User: The target is the thiamine biosynthesis protein ThiS from the Bacteroidota/Chlorobiota group.

Target sequence: MNIKINGEILELNEKTNLSEFVTHRLNGKEPRGIAVALNDMIIPKSKWNETILSENDNVEIVHAVQGG

Starting nanobody sequence: QVQLQESGGGLVQPGGSLTLSCAASGYTGNIVATGWFRQAPGKENEGVAAIFVSINKTTYADSVKGRFTISRDNAKDTVYLRMNSLKPEDTAIYYCASEVLDEEDGDVNTYWGQGTQVTVSS

Predicted complex (target, then binder):
Amino acid sequence: MNIKINGEILELNEKTNLSEFVTHRLNGKEPRGIAVALNDMIIPKSKWNETILSENDNVEIVHAVQGG
Amino acid sequence: QVQLQESGGGLVQPGGSLTLSCAASGYTGNIVATGWFRQAPGKENEGVAAIFVSINKTTYADSVKGRFTISRDNAKDTVYLRMNSLKPEDTAIYYCASEVLDEEDGDVNTYWGQGTQVTVSS
């Protein structure tokens, strides 16, 4: 299935929830310093496990500013 | 302690306007995003509008598009929801939620306000 991630199309081979998707993109690290939107709405971290990605979903991973 | 305080709710007639405020305090890092959510009696919580600070993007639910405007002040302490052309179906408790980078643990956490009632009736 195809989804959009930060404006780019990505093909997924398997059904994936938002938590698994984010963890995979972070190479297995805990998702720190990010917020996630699905189809233009904030998805709180507590809801990531129950949020299943579907065909043509629009995912945005938003990084907190690393101002240091 | 991160605290969010909603204000500006009340009773208005159909077609009326209200502006809600969400004031944030006690945060140590950046506010990444702030959203408004609402829950009407017997319904699930639904997203209404959001502002994503780092990418300078605002979003709206289809049911409020063109009527509601989310904005943020330059001091980054307060997010507003201006609601125009209010309808009875907009009646709900409105909650703000912020995704905040907490410097002490280096993580983005979600904080919720306690809600403010908006009632639209003739």

Advisor: Every structure and binding change discussed here is a computed prediction, not an experimental observation.

User: Numbering sequentially along each chain, what happens if the binder takes G to D at position 35, L to V at 101 and V to N at 108?

Advisor: The variant is predicted to bind worse than the starting design, which remains our reference. Neither has a reliable placement on the target, so contacts cannot explain the effect of these CDR1 and CDR3 mutations.

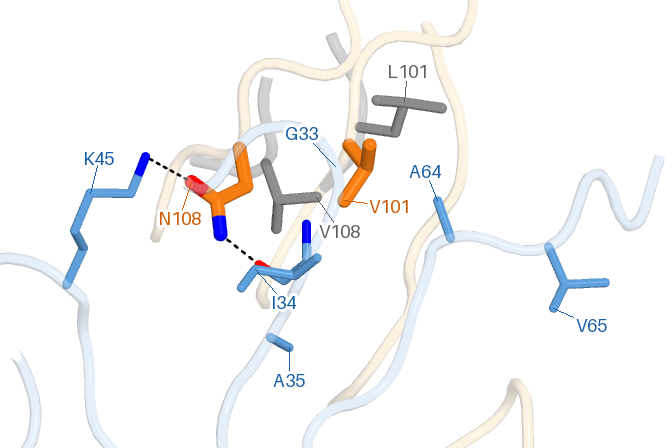
V to N at 108 and L to V at 101, with old side chains gray, new ones orange, and target G33, I34, A35, K45, A64 and V65 blue. In every panel, a dashed line is a polar contact in that particular model; some don't hold up in repeat predictions, and the text doesn't count them.

User: What about V to P at position 32, F to L at 52 and G to P at 106?

Advisor: Predicted affinity decreases. Each CDR takes one mutation, and the binding geometry stays uncertain. Proline restricts the backbone and might distort these loops, but no mutation can be singled out.

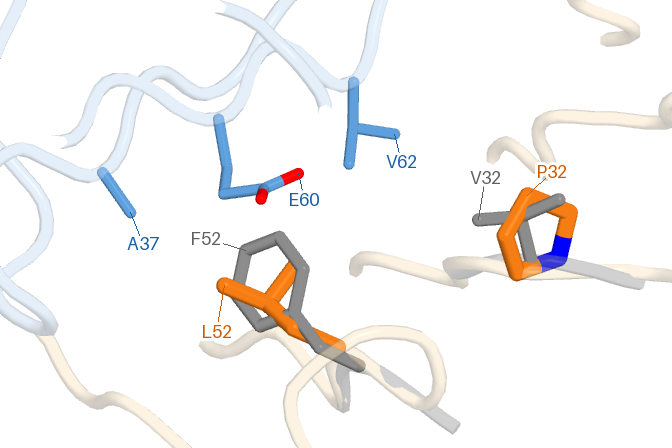
F to L at 52 and V to P at 32 near target A37, E60 and V62, with the old binder superimposed on the new pose.

User: And F to W at position 52 alone?

Advisor: This variant is predicted to bind better and becomes the reference. Where the phenylalanine version has no dependable pose, W52 in CDR2 rests against target A37, I42 and V62. Its larger ring probably covers this hydrophobic patch more fully.

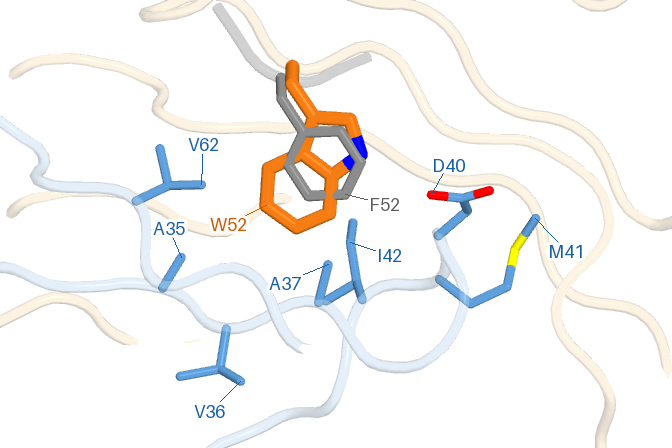
F to W at 52, with target residues including A35, A37, I42 and V62.

User: Keeping W52, what does N to P at position 56 do?

Advisor: It ranks lower. Binder N56, in CDR2, has no lasting contact with the target, yet the pose becomes uncertain with proline there. The effect may be indirect, through the shape of the loop carrying W52.

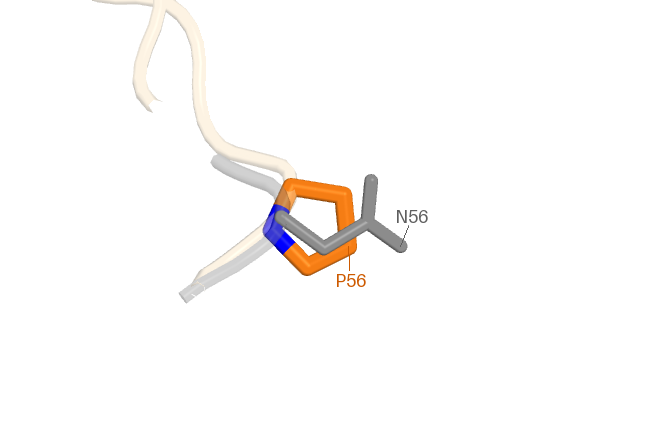
N to P at 56, with no target residue near enough to show.

User: How about N to W at position 30, K to Y at 57 and E to F at 99?

Advisor: Predicted affinity decreases sharply. In the reference, binder N30 hydrogen-bonds to the backbone of target A64, binder K57 forms salt bridges with target D40 and E60, and binder E99 lies against target A35 and I42. With an aromatic added to each CDR, no clear pose emerges. Extra bulk and lost charge pairing are both plausible causes.

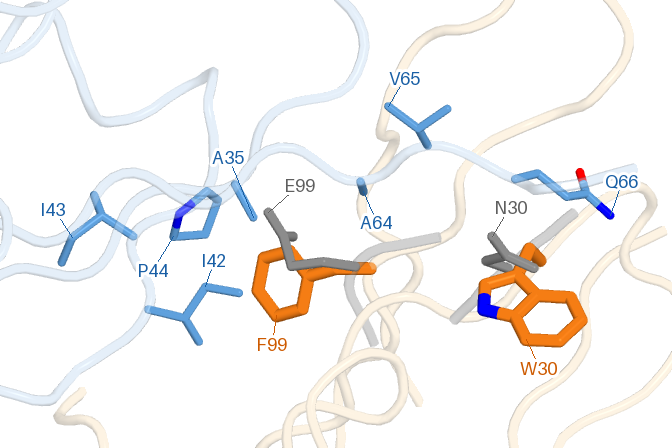
E to F at 99 and N to W at 30, with target residues including A35, I42 and A64.

User: What does V to Y at position 32 do?

Advisor: It makes a far poorer predicted binder. Binder V32 in CDR1 sits against target A64, while the tyrosine variant cannot be placed reliably. The space probably suits a compact side chain better than a large ring.

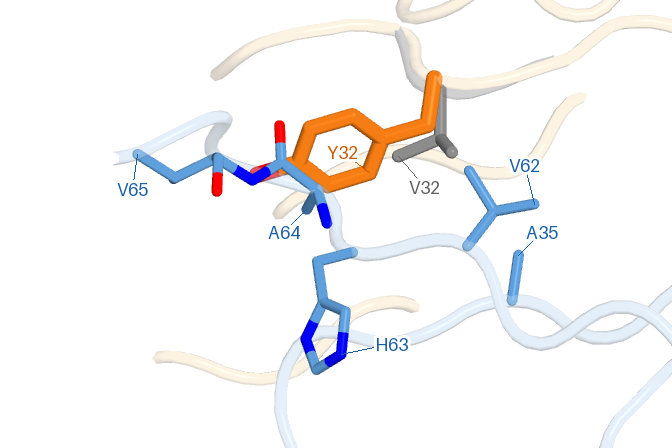
V to Y at 32, overlaid on the earlier pose near target A35 and V62 through V65.

User: And T to N at position 34, S to T at 54 and I to T at 55?

Advisor: Together they are expected to reduce affinity. Binder T34 in CDR1 only grazes target I42, while S54 and I55 in CDR2 meet target Q66 and V62, respectively. The variant's placement is uncertain. A smaller, more polar residue at 55 may weaken hydrophobic packing, though that mutation is not isolated.

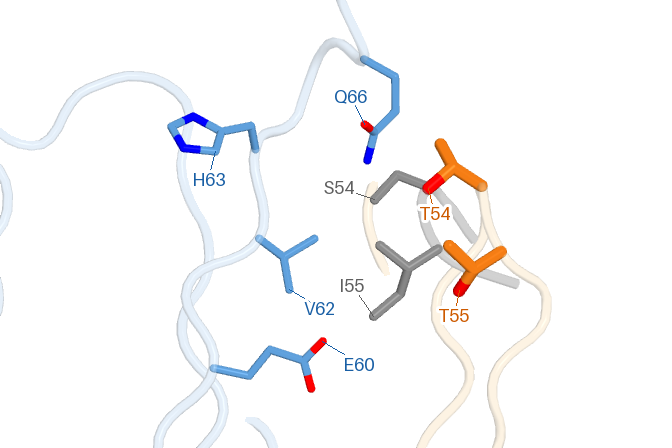
S to T at 54 and I to T at 55, overlaid on the earlier pose near target E60, V62, H63 and Q66.

User: What follows from A to I at position 33, I to H at 55 and D to Q at 105?

Advisor: The variant ranks far lower. In the reference, binder A33 touches target I42, binder I55 touches target V62, and the backbone of D105 in CDR3 hydrogen-bonds to target R32. No trustworthy pose remains afterward. Isoleucine might crowd the space beside target I42, but the other mutations could matter too.

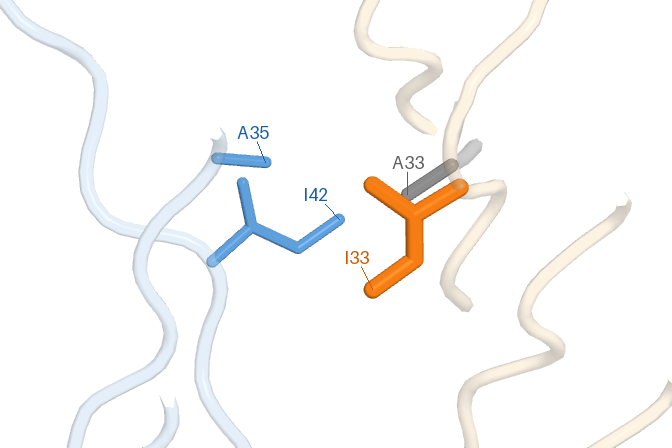
A to I at 33, beside target A35 and I42.

User: What about I to T at position 31?

Advisor: Predicted affinity is essentially unchanged, so the reference keeps I31. Neither side chain at this CDR1 position engages the target consistently. Other contacts rearrange, with binder N30, for example, moving its hydrogen bond from the backbone of target A64 to that of V65.

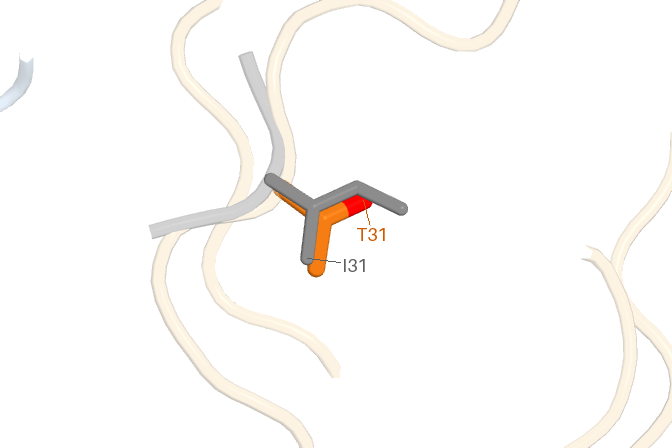
I to T at 31, with no target residue within drawing range.

User: And V to L at position 32, G to L at 106 and D to N at 107?

Advisor: This combination is predicted to bind much worse. Beforehand, binder V32 meets target A64, and G106 in CDR3 skims target R32 and G33. Binder D107 lies against target R32 and forms a salt bridge with K45. The variant has no settled pose. Enlarging position 32 may contribute, which would fit the tyrosine result.

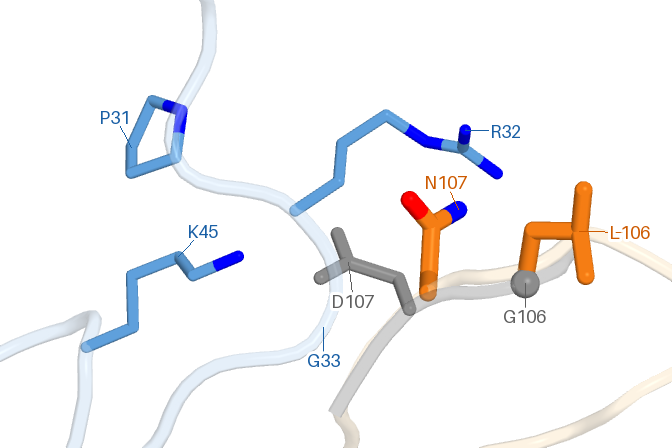
D to N at 107 and G to L at 106, overlaid on the earlier pose near target P31, R32, G33 and K45.

User: How do N to P at position 56, K to R at 57 and N to L at 109 fare?

Advisor: They are expected to reduce affinity greatly. Of the original binder residues, only K57 holds the target steadily, pairing with its D40 and E60, and the new placement is unreliable. Proline at 56 is a suspect because it also ranks lower alone, though it may not explain the whole drop.

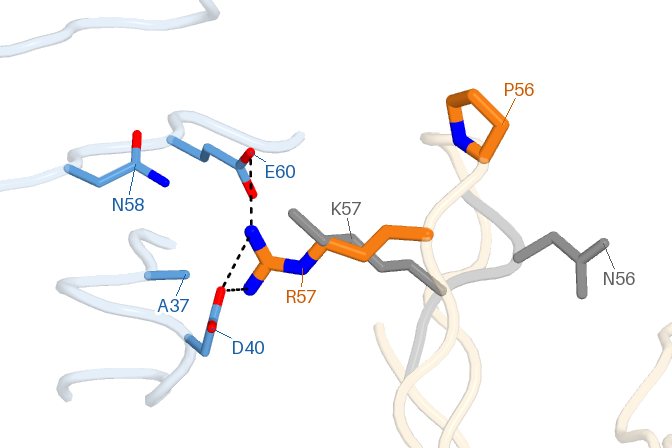
K to R at 57 and N to P at 56, with target A37, D40, N58 and E60.

User: What does G to Q at position 106 do?

Advisor: It ranks about level with the reference and is not kept. Like glycine, glutamine only brushes target R32 and G33, suggesting there is room for a side chain here. Binder N30 loses its hydrogen bond to the target A64 backbone without evident cost.

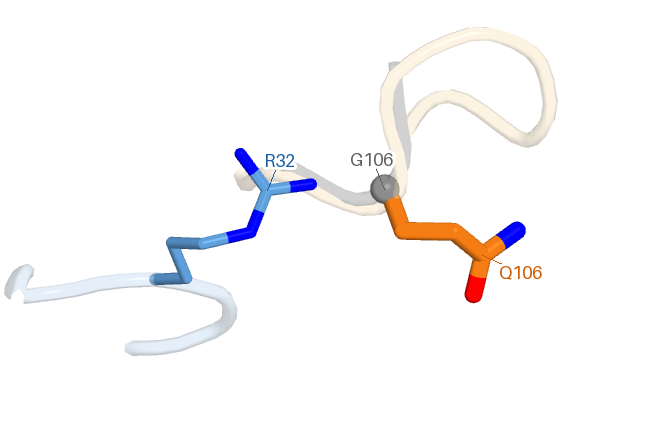
G to Q at 106, beside target R32.

User: And S to Q at position 54?

Advisor: Predicted affinity holds steady, and S54 stays. Serine touches target Q66, whereas the longer glutamine reaches target A64 and V65 and hydrogen-bonds to the V65 backbone. Binder N30 also switches its bond to target V65, and binder L101 picks up target Q66. New contacts evidently need not improve a prediction.

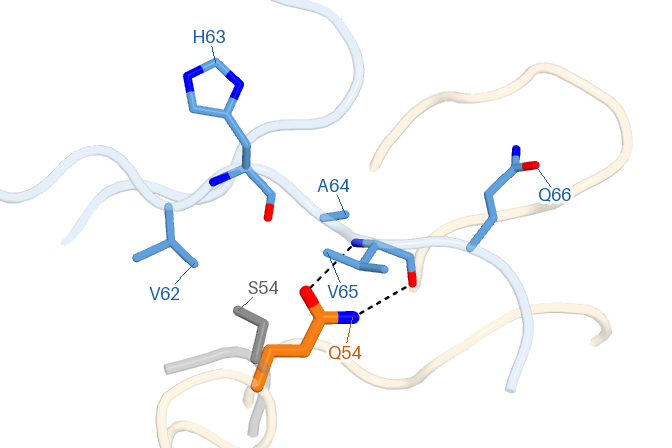
S to Q at 54, with target V62 through Q66.

User: What about E to L at position 99, G to L at 106 and T to D at 110?

Advisor: Predicted affinity increases, and these CDR3 mutations join W52 in the reference. Binder 99 shifts from target A35 and I42 to I42 and P44, a nonpolar surface that should suit leucine. Binder 106 goes from glancing contact to a backbone-to-backbone hydrogen bond with target G33. Binder D110 keeps threonine's contact with target P44 and adds hydrogen bonds to the K45 and S46 backbone and the S46 side chain. Those target residues begin a helix, where exposed amide groups often welcome a carboxylate.

Elsewhere, framework F37 gains target I42 and P44, binder W52 trades target A37 for A35, and binder N30 and I55 lose their contacts with target A64 and V62. The credit cannot be divided among the mutations.

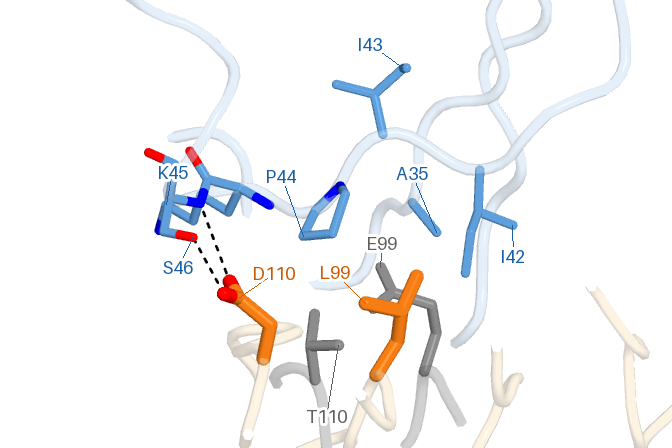
E to L at 99 and T to D at 110, with target A35 and I42 through S46.

User: From there, what do S to A at position 54, K to R at 57 and L to Y at 101 do?

Advisor: The result is a much poorer predicted binder. Binder 54 has no stable contact before or after. Binder R57 forms a salt bridge with target E60, which lysine only grazes in this reference, and binder 101 extends from target V65 to G33 and A64 as well. However, binder L106 and D110 lose their hydrogen bonds to the backbone of target G33 and K45, respectively. Those losses may outweigh the gains.

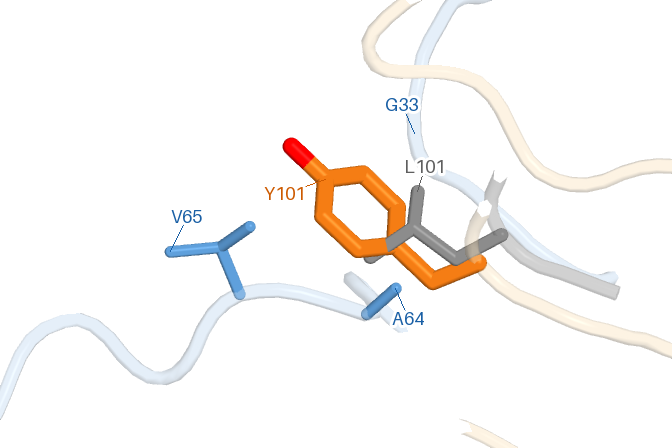
L to Y at 101, with target G33, A64 and V65.

User: And K to R at position 57 by itself?

Advisor: It is predicted to bind about equally well, so K57 stays. Arginine turns faint contacts with target D40 and E60 into salt bridges, perhaps offset by the cost of stripping water from the charges. This mutation alone therefore does not account for the preceding drop.

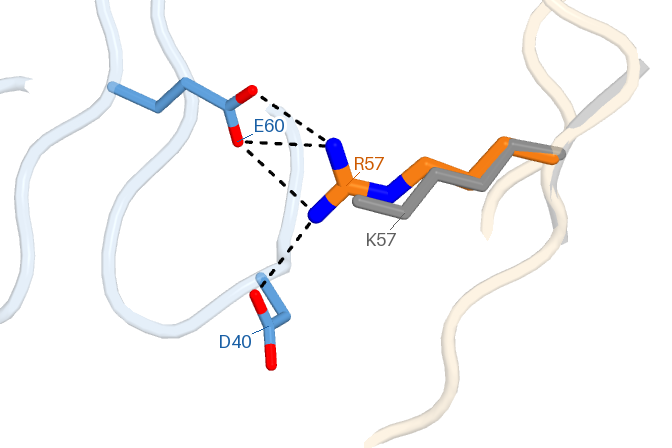
K to R at 57, beside target D40 and E60.

User: What about G to D at position 29, L to Y at 101 and D to T at 107?

Advisor: This variant ranks higher and becomes the reference. Position 29 in CDR1 makes no persistent contact either way, and binder 101 moves from target V65 to G33, where the absent side chain may let a flat ring approach. Binder T107 gives up aspartate's salt bridge with target K45 and only skims that residue and target P31 through G33, while binder N109 gains a hydrogen bond to target K45. The bridge thus seems dispensable here. No mutation is isolated, and Y101 also appears in a much poorer variant, so its value is unclear.

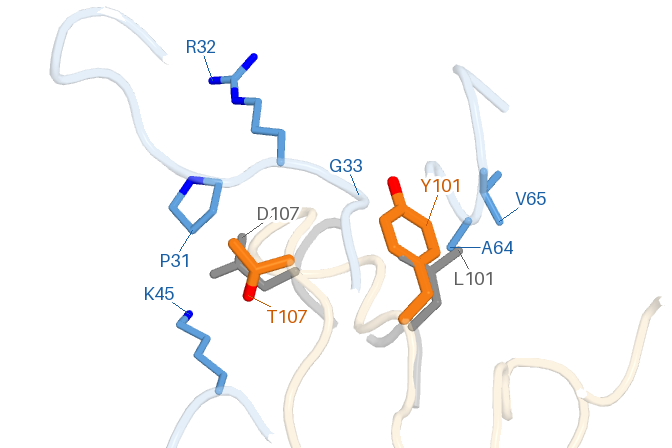
D to T at 107 and L to Y at 101, with target P31, R32, G33, K45, A64 and V65.

User: Which design is best overall?

Advisor: That latest reference is predicted to bind far better than the start, with moderate confidence in its interface. It carries the new residues D29, W52, L99, Y101, L106, T107 and D110.

Its sequence: QVQLQESGGGLVQPGGSLTLSCAASGYTDNIVATGWFRQAPGKENEGVAAIWVSINKTTYADSVKGRFTISRDNAKDTVYLRMNSLKPEDTAIYYCASLVYDEEDLTVNDYWGQGTQVTVSS

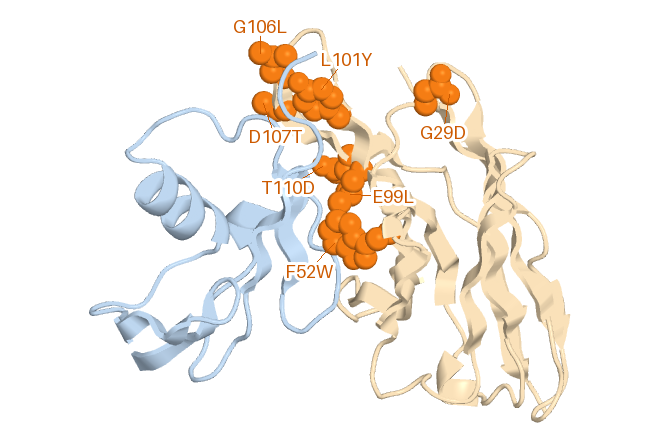
The whole final complex, with the target pale blue, the binder pale orange and side chains differing from the start as orange spheres.

User: What does this target want from a binder?

Advisor: The predictions favor hydrophobic cover over target A35, I42, P44 and V62. A large aromatic at binder 52 has the clearest support, since tryptophan is the only mutation to rank higher alone. Nonpolar binder F37, A50 and L99 share that surface, with framework W112 against target P44 and K47.

Around it, they favor hydrogen bonds to the target backbone: a short acidic residue at binder 110 for target K45 and S46, the main chain of binder 106 for target G33, and binder T59 for target D40. Binder Y101 and V108 add packing at target G33, while the extra salt bridges from arginine at binder 57 bring no predicted gain.

They also favor a compact residue such as valine at binder 32, facing target A64. Tyrosine there and proline at 56 are the clearest things to avoid. Bulk at binder 33 and more polar residues at 55 look unfavorable too, though that evidence comes only from combined mutations.